Engineer: The target is a rhodanese-related sulfurtransferase from Lachnoclostridium: MSLITIAAKDLMKYIGENSVLIDLREESEYKEGHIPGAVNIVYKGVNETIIDYPKDMVLIFCCDRGNSSLLLGRHYSSLGYKVINVYGGFRAYRGEITVD

The starting design is a 90-residue minibinder: SARRIIRRLRAIRANVGRSVRTQRAQIQALIRLYRREERDPGQAGDLIFISDLMREAAAMPPGSEEKRSLVRIIKHKINFLIEDVEEELQ

Computed backbone of the complex, before any changes:
């Protein structure tokens, strides 16, 4: 129960006080538009993408198509994190977009 | 054609719980089609990713919760791919 996969349309239901939404896309993609509140941590590979949040925080991973976020999510779930993966990634998201 | 690809993906999704190995072969046939016809590279990437997940699931013990969980994830990925291909018909 430490990893669930959700639809992008349901994403806002899972954002809460003890969660972090992590956008795994390249910095340029993030800067062109991202989900409000997302932090950018660029995916560099399963073992090379370092997430430094407390283990009691829910990690919500979103990438472009939902593939690298699933790989990273399974990895961090195996380390004891509660993880949410957004299937279809940013490509499937239809809600509000912001820029920095 | 997109309609034919959608029908094949739906059949794969319906049967993956019965035989992951058989359905992986069908995914691999779609990968070859995408390469041959130079179809959308994002969708081709999704097919390759699904094939890799299926290889992993095929190696899991029959009837295990681990395998059932991965099969559910595979079905979600196929669902998204179907939706992405359906947008080509718009």
């Amino acid at each position: 129960m430490s990893l669930i996969t959700i639809a992008a349309k349901d994403l806002m239901k899972y954002i809460g006080e003890n969660s972090v939404l992590i956008d795994l896309r390249e910095e340029s993609e993030y800067k062109e538009g991202h989900i409000p509140g997302a932090v950018n941590i660029v995916y560099k590979g399963v073992n090379e993408t370092i997430i430094d949040y407390p283990k009691d925080m829910v990690l919500i991973f979103c990438c472009d198509r939902g593939n690298s976020s699933l790989l990273l999510g399974r990895h961090y779930s195996s380390l004891g994190y509660k993880v949410i993966n957004v299937y279809g990634g940013f490509r499937a998201y239809r809600g509000e977009i912001t820029v920095d | 054609s997109a309609r034919r690809i959608i029908r094949r993906l739906r059949a794969i999704r319906a049967n993956v719980g019965r035989s992951v190995r058989t359905q992986r072969a069908q995914i691999q046939a779609l990968i070859r089609l995408y390469r041959r016809e130079e179809r959308d590279p994002g969708q081709a990437g999704d097919l390759i990713f699904i094939s890799d997940l299926m290889r992993e699931a095929a190696a899991m013990p029959p009837g295990s919760e681990e395998k059932r969980s991965l099969v559910r994830i595979i079905k979600h990925k196929i669902n998204f791919l179907i939706e992405d291909v359906e947008e080509e018909l718009q």

Where do they meet?

Analyst: The binder's third and fourth helices cover the target's Leu70, Leu71 and Tyr87, while their acidic side chains pair with its Arg65, Arg74, Arg91 and Arg94. None of these binders has been made or assayed; structures and outcomes alike are computed.

Engineer: Call the best design at each step the parent. Should the E56Y variant bind worse than the parent?

Analyst: Yes, it is predicted to be far worse. Glu56, on binder helix 3, forms a salt bridge with target Arg74. Tyrosine lacks that charge, which may be why the variant has no reliable placement.

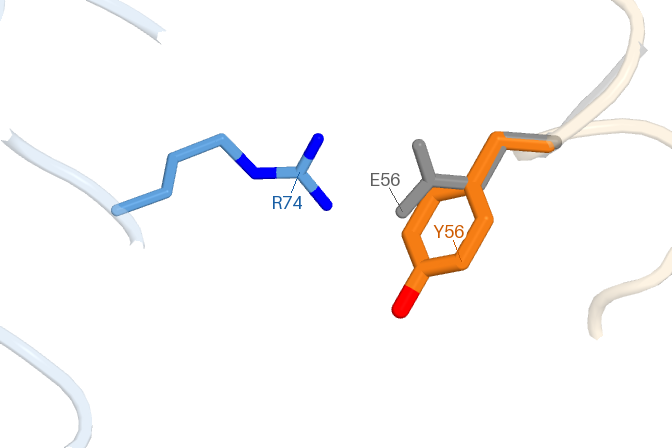
E56Y overlaid on the parent's pose beside target Arg74, with the old side chain gray, the new one orange and target residues blue. Throughout, dashed lines are the polar contacts of just the one model drawn; only those that persist from model to model count as bonds in the text.

Engineer: Quick check on F80M: gain, loss, or wash?

Analyst: A predicted loss. Phe80, on binder helix 4, rests against target Tyr87, Gly88 and Ala92. With methionine the docking becomes uncertain; a flexible chain probably replaces a flat ring poorly.

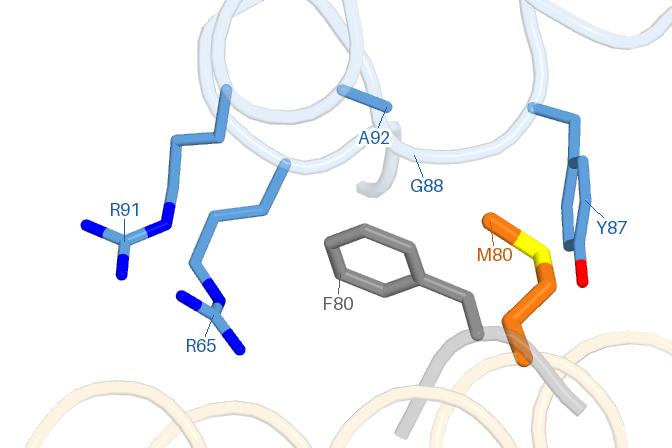
F80M with target Arg65, Tyr87, Gly88, Arg91 and Ala92.

Engineer: Does D46Y damage the interface?

Analyst: Yes, modelled binding suffers badly. Asp46, on binder helix 3, pairs with target Arg65 and hydrogen-bonds to Asn67. No convincing pose emerges with tyrosine, plausibly because it is neutral and bulky.

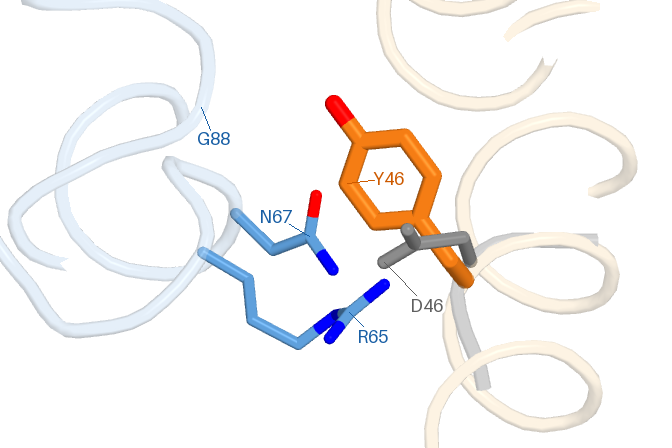
D46Y overlaid on the parent's pose, with target Arg65, Asn67 and Gly88.

Engineer: Does the G42K variant lose affinity?

Analyst: No, it gains predicted affinity and becomes the parent. Gly42, on binder helix 3, offers only a backbone hydrogen bond to target Arg65. Lysine lies against that arginine and forms a salt bridge with target Asp64. Binder Phe80 also picks up target Arg65, and binder Glu87 pairs with target Arg91.

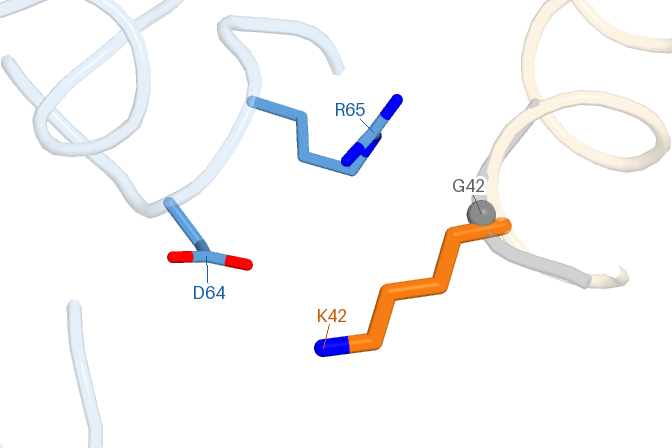
G42K with target Asp64 and Arg65.

Engineer: Is binding lower or higher after K77Y?

Analyst: Much higher in the prediction, so it carries forward. Lys77, on binder helix 4, hydrogen-bonds to the target's Asn67 and Arg65 backbone. Tyrosine instead bonds to Asn85 and the Gly66 backbone, and nestles against Gly66, Leu70 and Tyr87. Combining ring packing with hydrogen bonding apparently outweighs the loss of binder Asp46's bond to target Asn67.

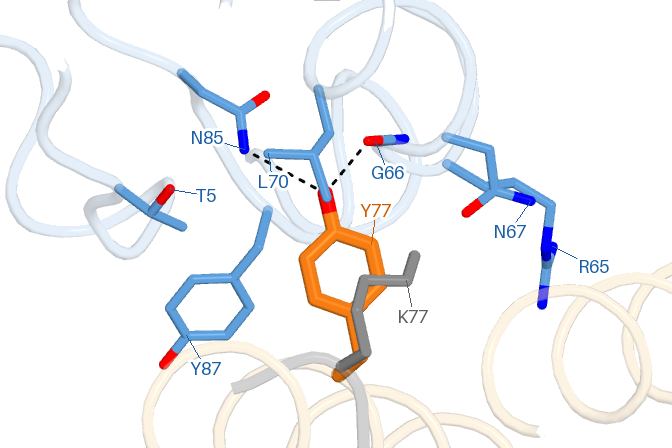
K77Y with target Arg65, Gly66, Asn67, Leu70, Asn85 and Tyr87.

Engineer: Should F49V bind worse than this parent?

Analyst: Yes, it is expected to be far worse. Phe49, on binder helix 3, covers target Asn67, Leu70 and Leu71. The variant has no dependable pose, and valine is probably too short to span that patch.

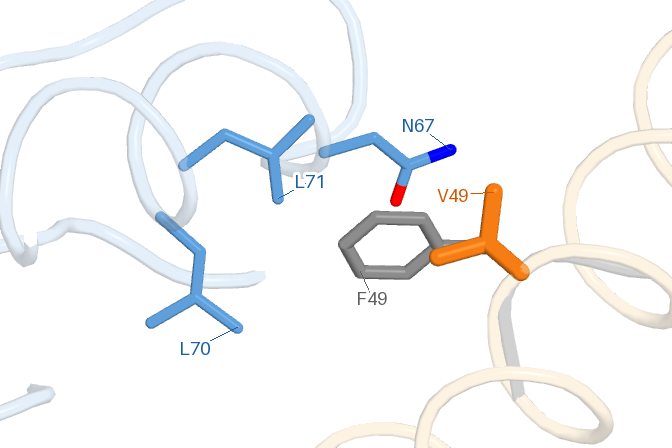
F49V overlaid on the parent's pose, with target Asn67, Leu70 and Leu71.

Engineer: And F80I: gain, loss, or wash?

Analyst: A large computed loss. Binder Phe80 now touches target Arg65, Tyr87, Gly88, Arg91 and Ala92, whereas isoleucine keeps only Tyr87 and Gly88. Binder Lys42 loses its contacts too. Hydrophobicity alone seems insufficient.

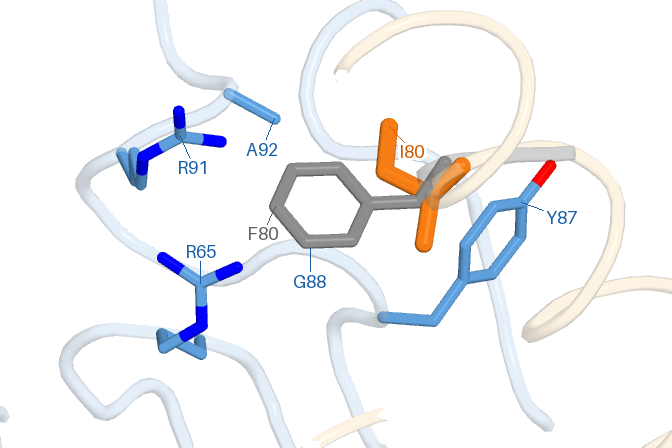
F80I with target Arg65, Tyr87, Gly88, Arg91 and Ala92.

Engineer: Do Y77H and E87T together damage the interface?

Analyst: Yes, predicted binding suffers greatly. Of binder Tyr77's target partners, histidine retains only Leu70. Further along helix 4, Glu87's salt bridges to target Arg91 and Arg94 give way to a threonine that just grazes Arg91. Binder Asp46 regains its bond to target Asn67. Either substitution, or both, could explain the drop.

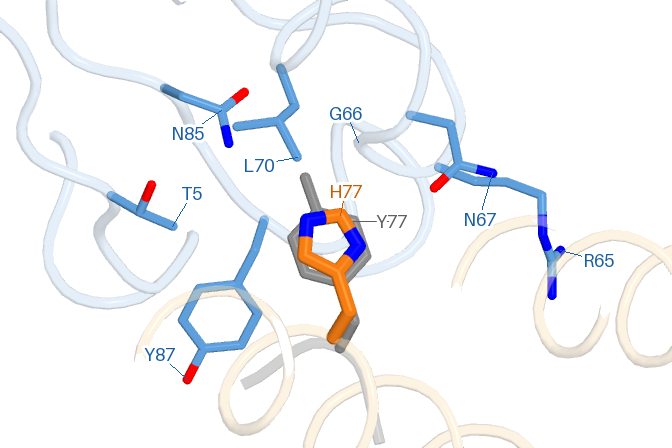
Y77H with target Gly66, Leu70, Asn85 and Tyr87.

Engineer: Does the variant with H76Q and D84V lose affinity?

Analyst: No, computed affinity rises, and both join the parent. On binder helix 4, Gln76 keeps histidine's packing against target Thr5 and Tyr87 and adds a hydrogen bond to the Thr5 backbone. Binder Val84 trades aspartate's salt bridges with target Arg65 and Arg91 for packing against Arg91. Neither substitution can be credited alone.

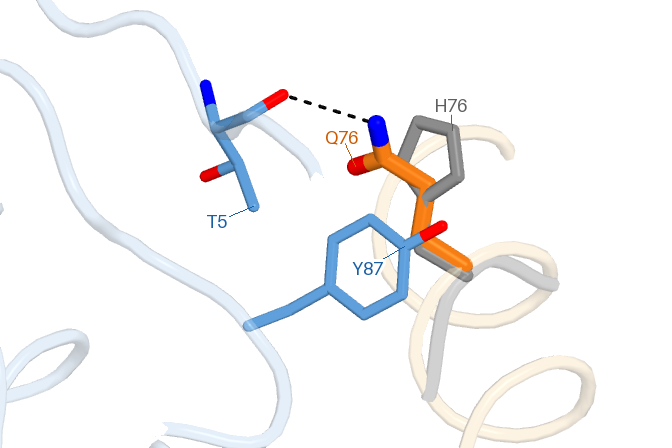
H76Q with target Thr5 and Tyr87.

Engineer: Is binding lower or higher after D46H?

Analyst: Far lower, as modelled. The salt bridge to target Arg65 dwindles to a glancing contact, and binder Gln76, Tyr77 and Phe80 each lose some packing. Together with D46Y, this suggests that negative charge matters here.

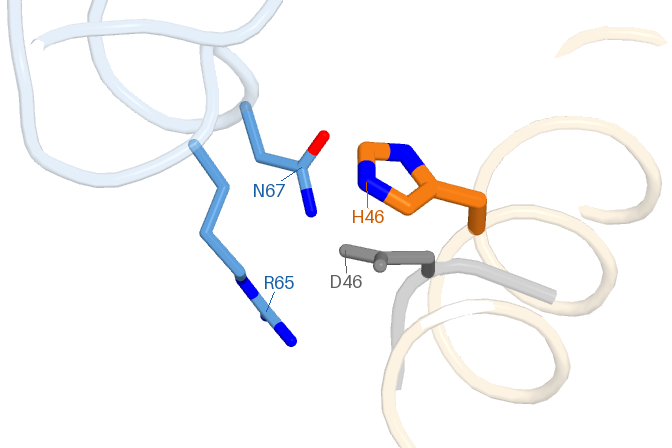
D46H with target Arg65 and Asn67.

Engineer: Should Y77L bind worse than the parent?

Analyst: Yes, far worse by prediction. Leucine still meets target Leu70 and Tyr87 but loses tyrosine's hydrogen bonds and Gly66 contact. Binder Ile73 gains target Leu3, while binder Leu53, Gln76 and Phe80 shed contacts. Tyrosine's reach and hydroxyl probably both help.

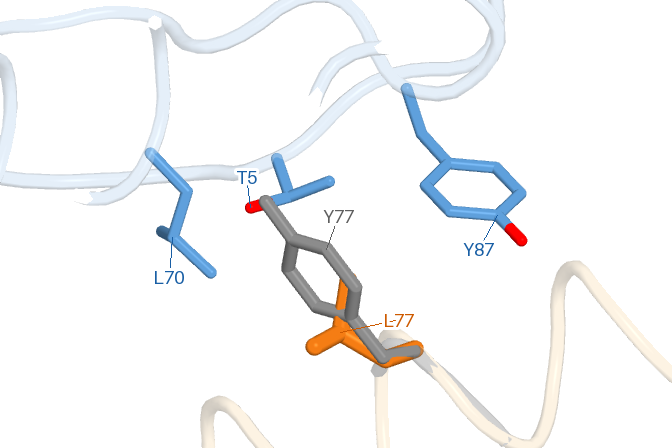
Y77L with the parent overlaid on the variant's pose, beside target Thr5, Leu70 and Tyr87.

Engineer: Is F80L a gain, a loss, or a wash?

Analyst: A large predicted loss. Phenylalanine's broad contact shrinks to target Tyr87 alone, albeit with a new backbone hydrogen bond, and binder Glu87 loses target Arg94. Like methionine and isoleucine, leucine seems unable to stand in for the ring.

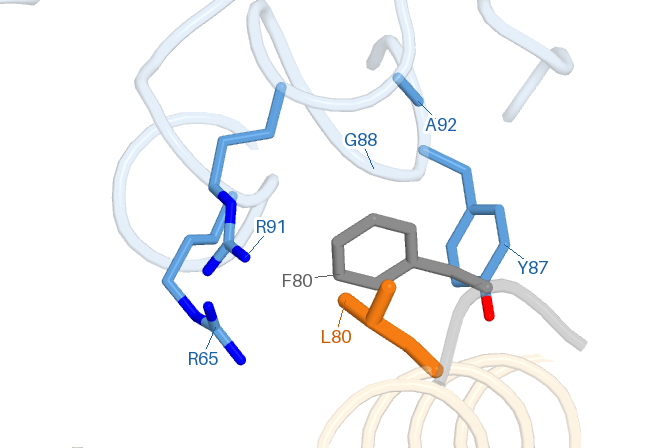
F80L with target Arg65, Tyr87, Gly88, Arg91 and Ala92.

Engineer: Can you tell me whether E56K damages the interface?

Analyst: Yes, binding is expected to suffer severely. The salt bridge to target Arg74 disappears, and lysine finds no lasting partner. As with tyrosine, the missing acid is the likely cause, perhaps compounded by repulsion between positive charges.

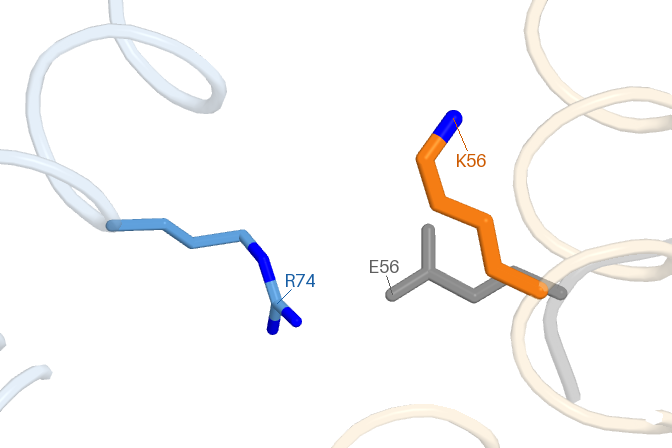
E56K with target Arg74.

Engineer: Does the N79D variant lose affinity?

Analyst: No, predicted affinity is about the same, and the parent stays. Neither asparagine nor aspartate at this spot on binder helix 4 consistently touches the target, which probably explains the tolerance.

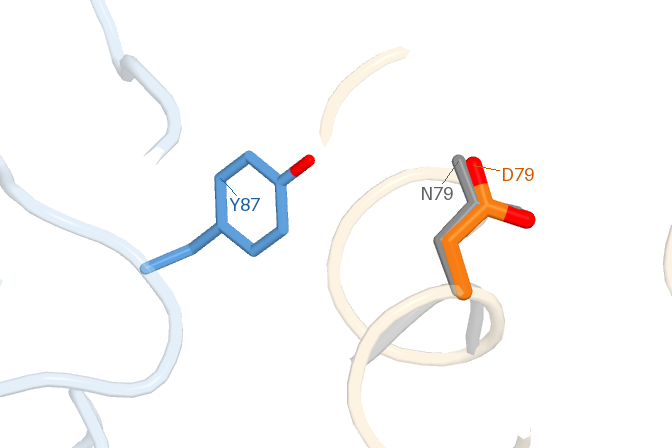
N79D with target Tyr87.

Engineer: Is binding lower or higher after V84Q?

Analyst: Computed binding is much lower. Binder Val84 leans on target Arg91, whereas glutamine only brushes target Arg65. A compact nonpolar group may fit better against the hydrocarbon part of Arg91.

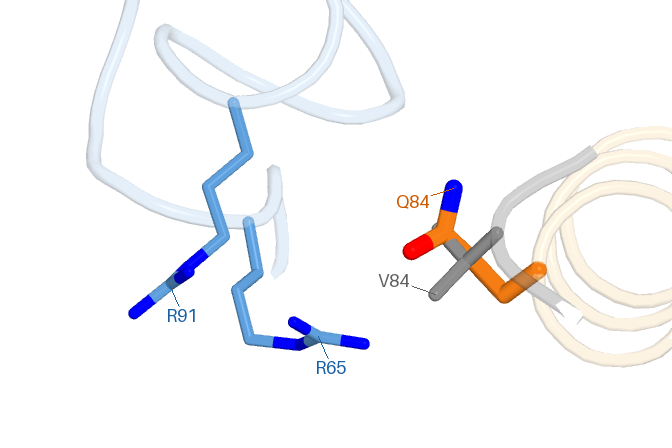
V84Q with target Arg65 and Arg91.

Engineer: Should V84E bind worse than the parent?

Analyst: Yes, it is predicted to be far worse. Glutamate replaces valine's packing with a salt bridge to target Arg91, but binder Glu87 loses both of its salt bridges and binder Phe80 loses target Arg65. The neighboring acids may compete, so the new ion pair could cost more than it adds.

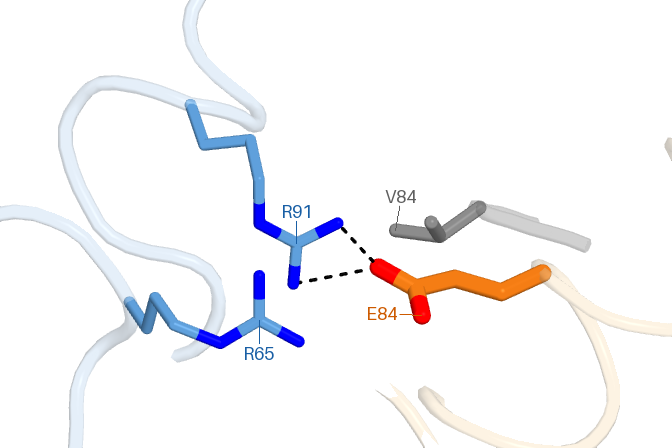
V84E with target Arg65 and Arg91.

Engineer: Which design is best overall?

Analyst: The one carrying G42K, H76Q, K77Y and D84V, predicted to bind far better than the start, with a confidently modelled interface: SARRIIRRLRAIRANVGRSVRTQRAQIQALIRLYRREERDPKQAGDLIFISDLMREAAAMPPGSEEKRSLVRIIKQYINFLIEVVEEELQ

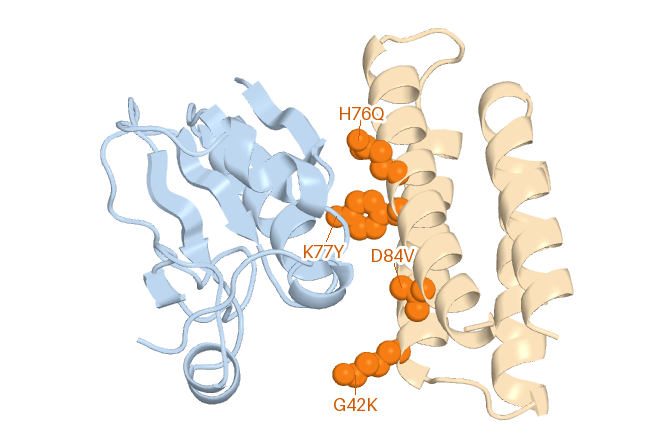
The final complex, with the target pale blue, the binder pale orange and side chains that differ from the start as orange spheres.

Engineer: What does this target want from a binder?

Analyst: The predictions favor an aromatic core flanked by acids. In the core, binder Phe49 covers target Leu70 and Leu71, binder Tyr77 combines packing with hydrogen bonds to target Gly66 and Asn85, and binder Phe80 spreads across target Tyr87 and its surroundings. Around it, binder Asp46 and Glu56 pair with target Arg65 and Arg74. Binder Glu87 meets target Arg91 and Arg94, though no variant isolates its contribution.

They also favor Gln76 and Val84 together in the binder, and lysine over glycine at 42, although Lys42 is not among the final model's steady contacts. They argue against replacing the aromatic rings with aliphatic chains, removing the negative charge at 46 or 56, and putting a long polar side chain at 84, even one that makes a salt bridge.